Replacements in an antibody Fv against a tetratricopeptide repeat protein

The target is a tetratricopeptide repeat protein from Dinophyceae: MLYTDYGFTLVALGRFEEAVGPLQQGLTRNAAVPHAQNALGYAFANMQMLQEAQDAFAQGLEYDPENPLIWSNLAVVWMAAGAFQQAAQGLEKALALETGP

The starting Fv, with heavy chain (HC) and light chain (LC) each numbered sequentially: VH: DVQLQESGPSLVKPSQTLSLTCSVTGDSITNQYWSWIRKFPGNRLEYMGFVSSKGKTYYNPSLKSRISITRDTSKNQYYLDLNSVTTEDTATYYCANLNLKYWGQGTLVTVSA VL: DIVLTQSPATLSVTPGNSVSLSCRASQSVIFFLHWYQQKSHESPRLLIKYGDKLESGIPSRFSGSGSGTDFTLSINSVETEDFGMYFCQQSFDYPYTFGGGTKLEIK

Modelled complex:
């Protein structure tokens, strides 16, 4: 918890390289923290580490598959990688989750 | 070291409710999503549904009117109730976490008159 | 529902040879496709997640490839302990679904 909170704060401050260590350490202790997986993915994406970002966001979806923010962030990574069909699928998923029934 | 263990009756009569318990050790059930899966004779697997870390449920539409998944956070257990069973519900029932990394041993439930 | 079609249904192999198992999805699951092994009287065991990510503790003779609709599980130099059922499973959309399985048996 404390490691993930510290990492999240570093991400909010835009200190992405510094955030990776604390986020990974917190996730090693408890992988079931989807907002930490999302923060880690966001940090990797801002560091142009697209594969690592994709992996972190996918891990977040394992624990919170109905998180529209994670789906949309994953779609942004796919757009940056030129995977436009996958990005469209991800954005459609995120929109469906936000609009709900 | 998450471990899951199914418990409940091995024989249920048609039209009754099949009720199973999954006991979870090594993690709090409030930390993950938890699933029920069944395997029919002939090796067909069906994902039945889950309960979220916050207690929200999802049920496979094929079962929606008959299935209930509940939990007791004080006992670290979650439950399957399947109503109005028929012989077609004879299967081995597994509890597992959402990403299907941790599985219980499975329990065979036979539905027979 | 997303249908996963596994082929072949049964695959006979002499230990030491290599095999490939196919899983085809009725629509794209991107990389949200996972592979499991189930031996007699045991629970399923996760082998590969997200198409090609080897799960910790799984021997390196197992590998996965593919994305979208076509996925492959490969076993290099099959060992006697590898015989059993293999299932693919998608986690892209509800309901999550499994393939019908491939039985790997000794030739």

Nothing here has been tested at the bench; all structures and effects on binding are model predictions.

Step 1. We begin with HC S53Q, in CDR-H2, which is predicted to be neutral. The serine has no steady partner, and the longer glutamine only grazes the target's Asp64. LC Phe32 picks up a contact with target Trp78, to no evident benefit. The starting design remains the parent sequence.

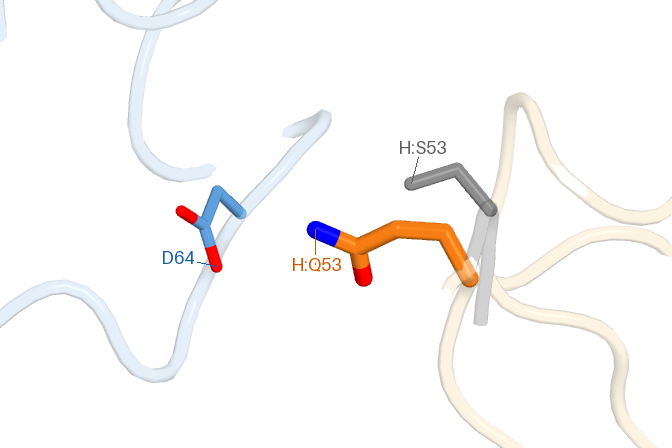
HC S53Q beside Asp64, with the old side chain gray, the new one orange and target residues blue. These views use one predicted model apiece and draw its polar contacts as dashes; the discussion ignores those that don't recur across predictions.

Step 2. HC N99Y, in CDR-H3, leaves predicted binding about the same and is not kept. Asparagine hydrogen-bonds to the target's Glu62 and lies against it; tyrosine keeps only the packing. HC Tyr33 also loses its hydrogen bond to target Asp64, so those bonds look dispensable here.

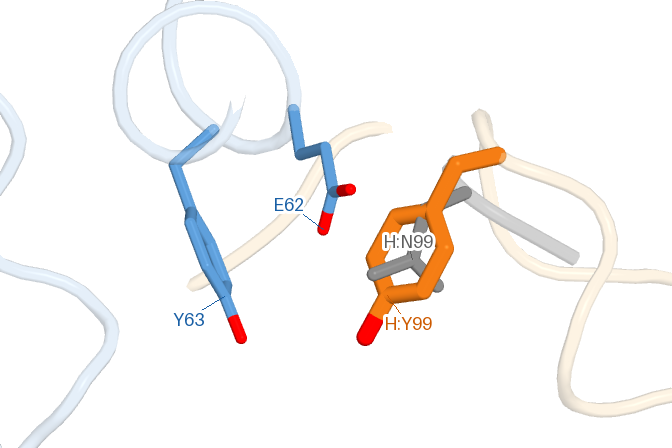
HC N99Y with target Glu62 and Tyr63.

Step 3. With LC I30V, in CDR-L1, predicted binding is essentially unchanged. Isoleucine rests on the target's Trp78, Gln86 and Gln89. Valine, one carbon smaller, lets go of Gln89, as does the side chain of LC Ser28. New packing, of HC Tyr33 on target Glu66 and LC Phe32 on Trp78, may compensate. We keep isoleucine.

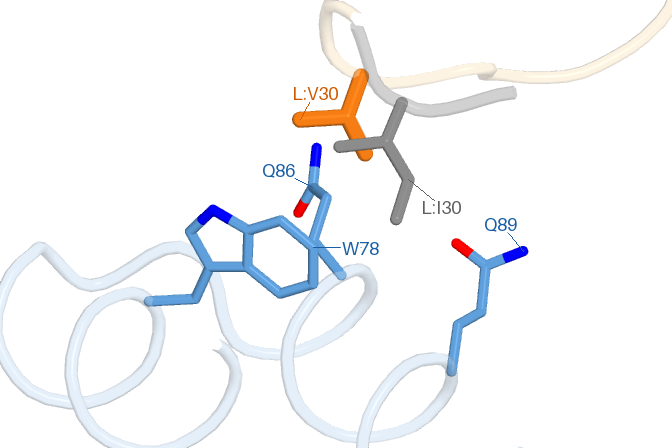
LC I30V with target Trp78, Gln86 and Gln89.

Step 4. Together, HC Q32D, HC K56R and LC Y96M are predicted to be strongly deleterious. Aspartate largely gives up glutamine's packing on target Tyr63. Arginine, though still positive, fails to keep lysine's salt bridge to target Glu66, and methionine loses a faint contact with Pro65. The HC Tyr33 bond to Asp64 goes too. We cannot divide the blame, and all are dropped.

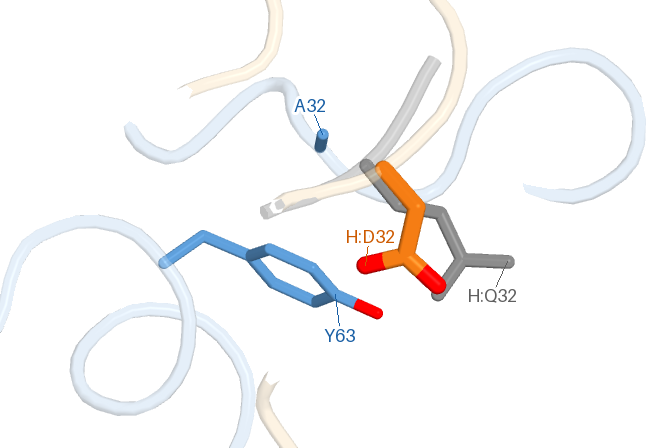
HC Q32D with target Ala32 and Tyr63, the old binder laid onto the new pose.

Step 5. LC I30E gives a poorer predicted binder and is set aside. Glutamate hydrogen-bonds to target Gln86 but leaves Trp78 and Gln89, while LC Ser28 loses its hydrogen bonds to Gln89. Since valine is tolerated, I infer that this position prefers a nonpolar group against the tryptophan.

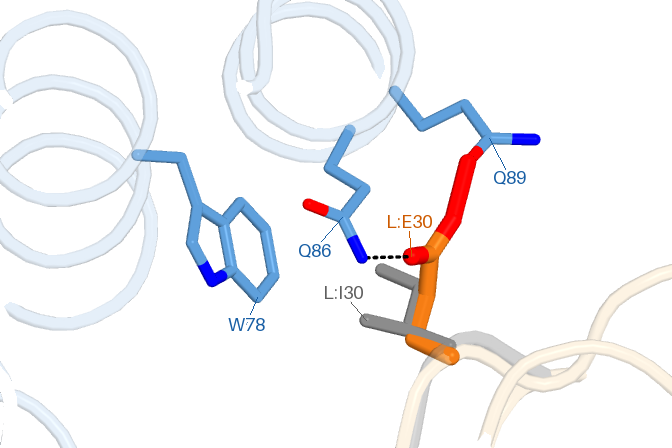
LC I30E with target Trp78, Gln86 and Gln89.

Step 6. Pairing LC F31L with LC D93N is predicted to be neutral. Phenylalanine spans the target's Gln54, Ala58 and Trp78, whereas leucine meets only Gln54. In CDR-L3, the salt bridge to target Lys93 becomes a hydrogen bond. Either both changes are mild or they cancel; the parent sequence stands.

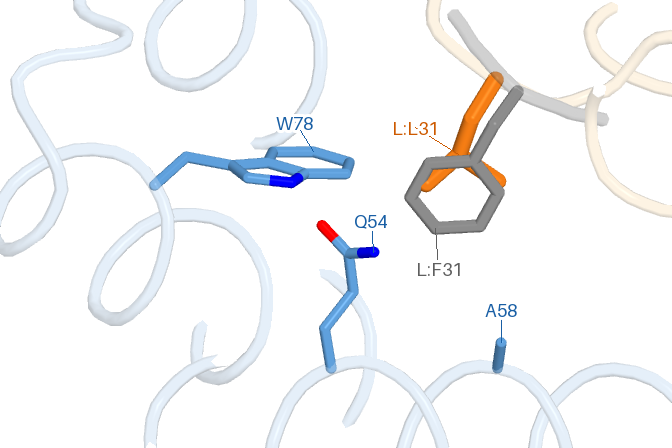
LC F31L with target Gln54, Ala58 and Trp78.

Step 7. LC F31H with LC F32M is predicted to bind far worse. The phenylalanines cover a largely nonpolar helical surface, with Phe32 on the target's Leu61 and Trp71. A polar ring and a flexible chain may suit it poorly, but the variant cannot be placed reliably, so its contacts are unknown. Neither replacement stays.

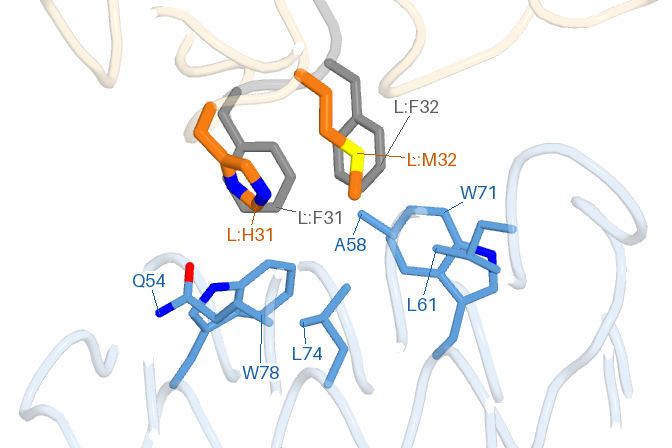
LC F32M and F31H with target Gln54, Ala58, Leu61, Trp71, Leu74 and Trp78.

Step 8. For LC F31I, predicted binding is stronger, and we have a new parent sequence. Isoleucine retains target Gln54 but releases Ala58 and Trp78. Neighboring LC Phe32 now reaches Trp78, and HC Tyr33 loses its bond to Asp64. Both shifts also occur in neutral steps, so the contacts do not really explain the gain.

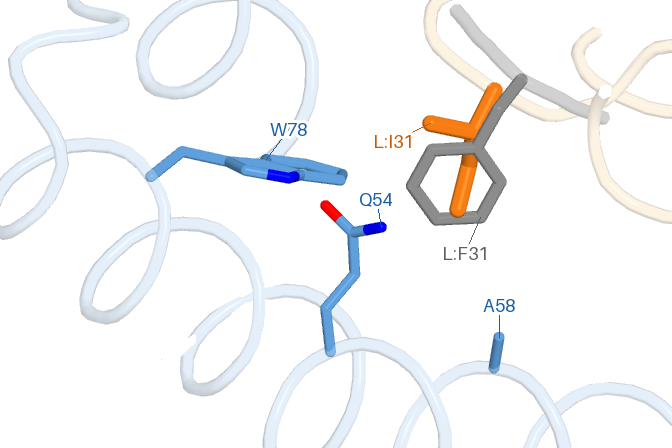
LC F31I with target Gln54, Ala58 and Trp78.

Step 9. HC Y58R and LC Y94T together are predicted to stabilize the complex, and both are carried forward. Threonine gives up tyrosine's hydrogen bond to target Glu66, while arginine, replacing a CDR-H2 tyrosine with no steady contact, forms a salt bridge to that glutamate. HC Tyr33 also regains its bond to Asp64 and packs there and on Tyr63. Trading a neutral partner for a charged one plausibly helps, though neither replacement is tested alone.

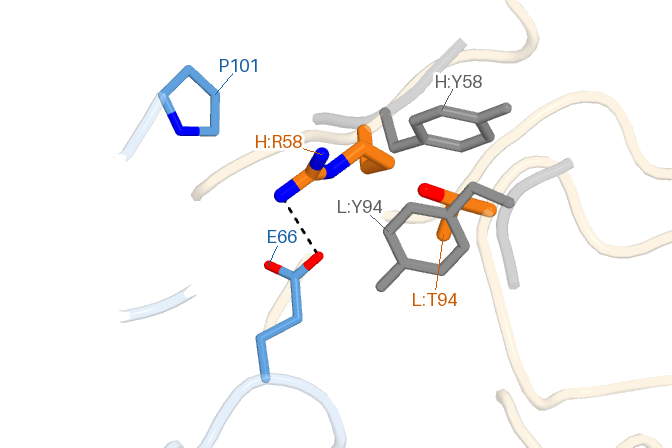
LC Y94T and HC Y58R with target Glu66 and Pro101.

Step 10. Combining HC Y33F, HC L98N and LC I31Y makes predicted binding much weaker. Without the hydroxyl, HC Phe33 loses the bond to target Asp64 and packs only on Pro65. HC Asn98 leaves Pro65 for Glu62 and Tyr63, bonding to the Glu62 backbone, and LC Tyr31 moves from Gln54 to Trp78. Thinner nonpolar cover on the proline may contribute. The set is discarded.

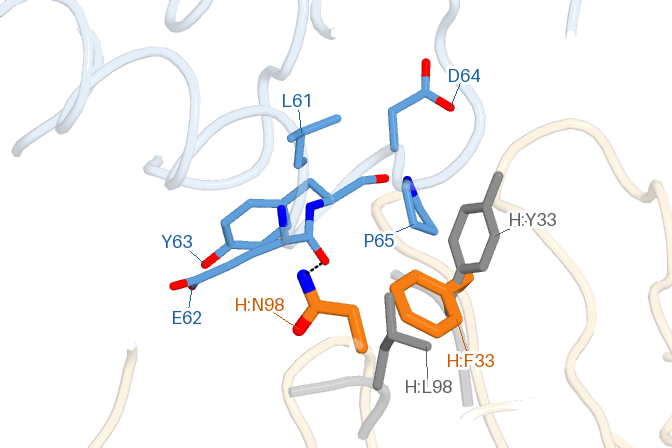
HC Y33F and L98N with target Leu61 through Pro65.

Step 11. HC Y33L, HC S53Q and LC F92Y yield a better predicted binder, which becomes the parent sequence. HC Leu33 gives up target Asp64 but holds Tyr63 and Pro65. HC Gln53, neutral by itself earlier, just brushes Ala32, Pro34 and Tyr63. LC Tyr92 preserves the packing on Trp71 and the backbone bond to Lys93, adding a hydrogen bond to Gln89 and packing on Gln89 and Lys93. Nearby, HC Phe50 settles on Pro65 and HC Leu98 on Glu62, while HC Gln32 leaves Tyr63. The new hydroxyl is an attractive explanation, but the credit belongs to the group.

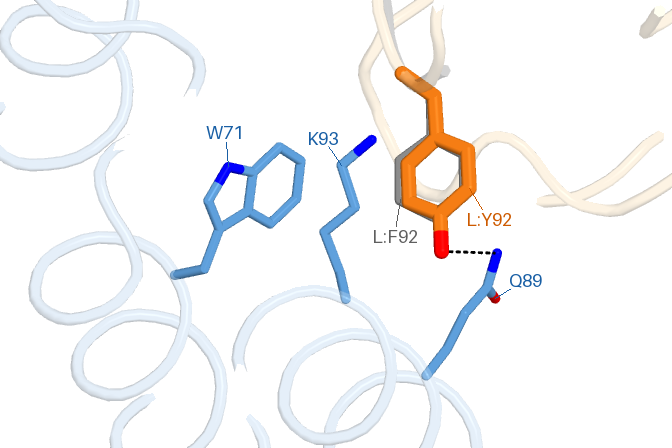
LC F92Y with target Trp71, Gln89 and Lys93.

Step 12. LC S28M plus LC V29T is predicted to destabilize the complex and is not retained. Methionine spreads over the target's Gln85, Gln86 and Gln89 and keeps the backbone bond to Gln89, but cannot replace serine's side-chain bond. Threonine loses valine's slight touch on Gln89, and LC Tyr50 loses its bond to the Ala58 backbone. Extra packing on polar glutamines apparently does not cover these losses.

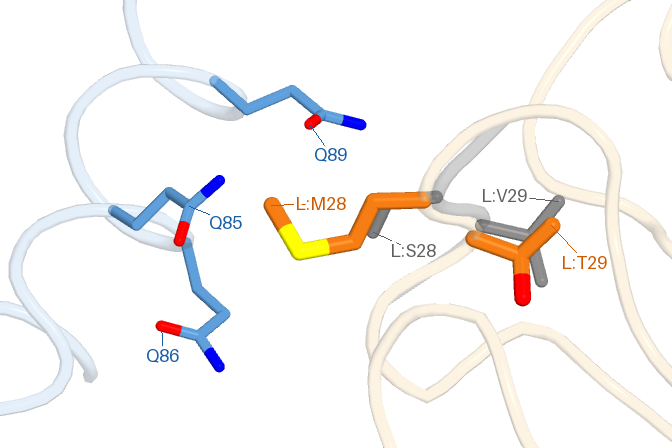
LC S28M and V29T with target Gln85, Gln86 and Gln89.

Step 13. With LC I31V and LC T94R, the Fv is predicted to bind worse, so we drop both. Valine scarcely reaches target Gln54, where isoleucine packs. Arginine turns threonine's marginal contact with Glu66 into a salt bridge, but HC Lys56 and HC Arg58 already serve that glutamate. More positive charge may be redundant, or the shorter valine may be the cost.

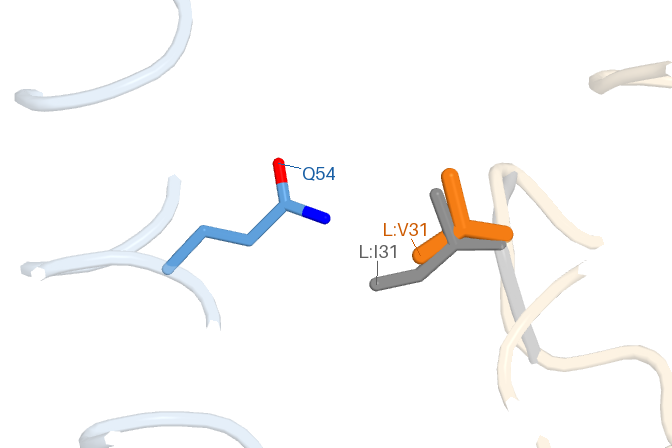
LC I31V with target Gln54.

Step 14. The combination of HC L98P, HC N99G and LC D93L is predicted to be deleterious. Proline shifts from the target's Glu62 and Pro65 to Tyr63, where HC Gln32 also displaces HC Leu33. Glycine has no side chain to bond with Glu62, and LC Leu93 cannot form a salt bridge with target Lys93. Any of these could matter; the parent sequence is unchanged.

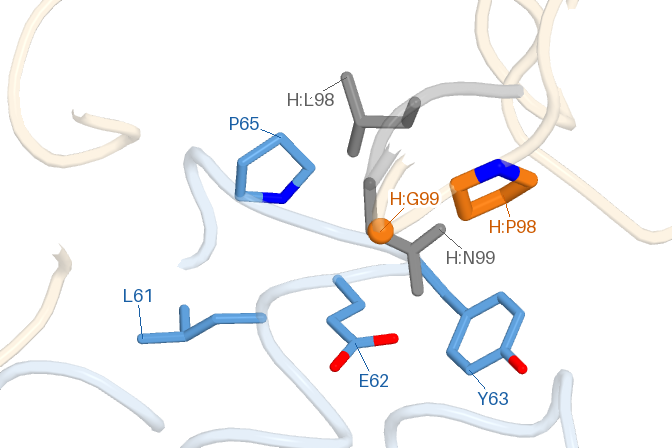
HC L98P and N99G with target Leu61, Glu62, Tyr63 and Pro65.

Step 15. HC L33Y, HC L98N and LC Y92L together weaken predicted binding and are left behind. Tyrosine restores the bond to target Asp64 and packs from Tyr63 to Glu66, while asparagine bonds to the Glu62 backbone and stays on Pro65. However, HC Phe50 slides from Pro65 to Glu66, and LC Leu92, though still on Trp71, loses Gln89 and its packing on Lys93. New heavy-chain hydrogen bonds do not rescue this combination.

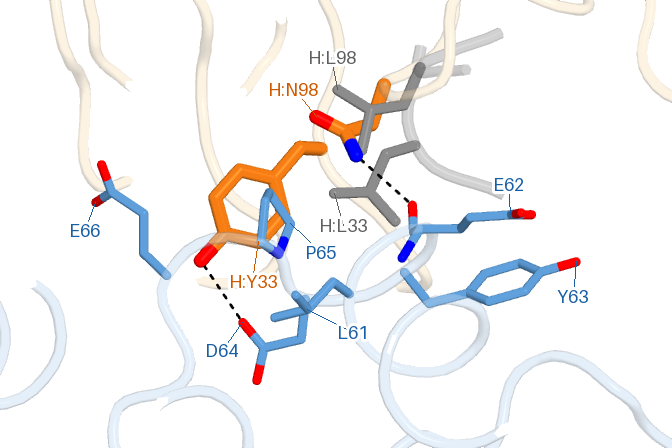
HC L33Y and L98N with target Leu61 through Glu66.

Step 16. HC Q53Y with LC Y92I is a poorer predicted binder than the parent sequence, which we keep. HC Tyr53 only skims target Tyr63, much as glutamine does. LC Ile92 keeps the backbone bond to Lys93 but none of tyrosine's contacts with Trp71 or Gln89. With the previous step, this suggests that the aromatic ring and its hydroxyl matter.

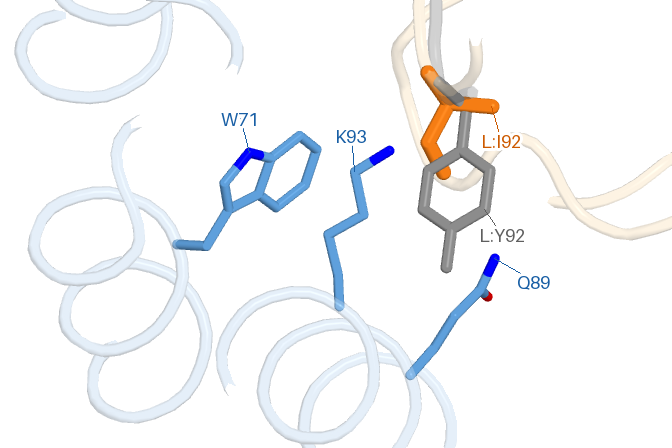
LC Y92I with target Trp71, Gln89 and Lys93.

Step 17. LC F32V, LC K49T and LC Y50L are predicted to destabilize the complex greatly. Valine keeps target Trp71 but loses Leu61, and framework Thr49 loses lysine's faint contact with Glu62. In CDR-L2, leucine still packs on Ala58, but tyrosine's hydrogen bonds to the Ala58 backbone and Glu62 vanish. Smaller side chains probably leave this helical face underfilled. None is adopted.

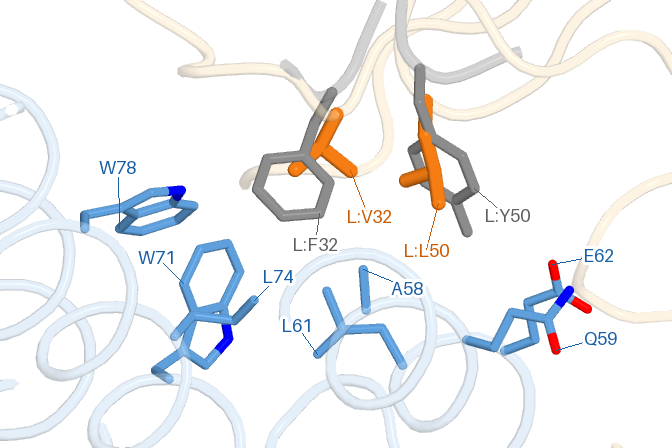
LC F32V and Y50L with target Ala58, Leu61, Glu62 and Trp71.

Step 18. For HC Q53Y with LC K53F, predicted binding is far weaker, and the pair is rejected. Tyrosine now packs on the target's Pro34 and Asp64, where glutamine makes only glancing contacts. Phenylalanine abolishes lysine's salt bridge to target Asp55. Leaving that acid unpaired is a likely cost, although HC Tyr53 appears only in poorer variants and may share the blame.

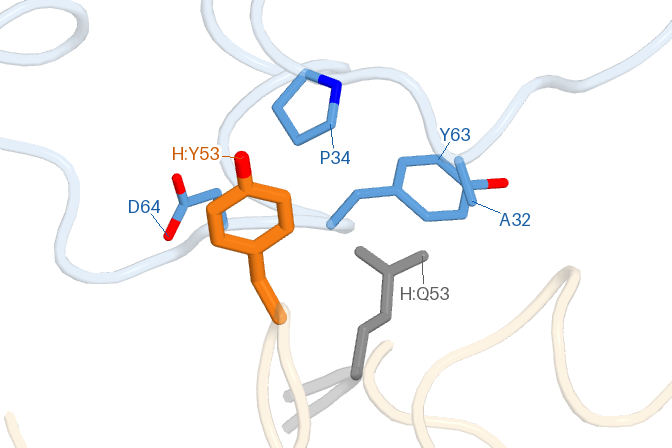
HC Q53Y with target Ala32, Pro34, Tyr63 and Asp64.

The best design overall comes from step 11. It carries HC Y33L, S53Q and Y58R with LC F31I, F92Y and Y94T, has a confidently modelled interface, and is predicted to bind far better than the start.

Its sequence is: VH: DVQLQESGPSLVKPSQTLSLTCSVTGDSITNQLWSWIRKFPGNRLEYMGFVSQKGKTRYNPSLKSRISITRDTSKNQYYLDLNSVTTEDTATYYCANLNLKYWGQGTLVTVSA VL: DIVLTQSPATLSVTPGNSVSLSCRASQSVIIFLHWYQQKSHESPRLLIKYGDKLESGIPSRFSGSGSGTDFTLSINSVETEDFGMYFCQQSYDTPYTFGGGTKLEIK

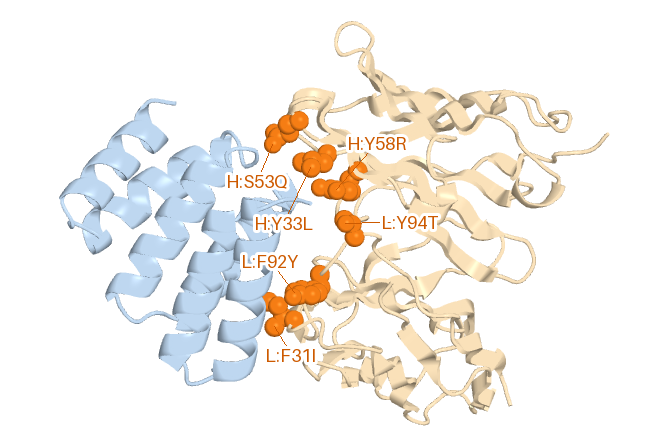
The whole final complex, target pale blue and binder pale orange, with side chains that differ from the start as orange spheres.

So what does this target want? On its helices, the predictions favor aromatics: LC Phe32 on Leu61 and Trp71, LC Tyr50 bonding to Ala58 and Glu62, and LC Tyr92 joining Trp71, Gln89 and Lys93. Beside them, they favor branched nonpolar residues, LC Ile30 on Trp78 and LC Ile31 on Gln54, with a small polar LC Ser28 at Gln89. Around the target's Pro65, they favor nonpolar cover from HC Leu33, Phe50 and Leu98. The favored charges are complementary: HC Lys56 and Arg58 at Glu66, LC Lys53 at Asp55, and LC Asp93 at target Lys93, though asparagine there appears tolerable.

The predictions argue against an acid at LC position 30 and, less directly because those replacements come in groups, against shrinking the aromatics at LC 32, 50 and 92, replacing HC Leu98 with asparagine or proline, crowding more positive charge around Glu66, or swapping salt-bridging residues for hydrophobic ones.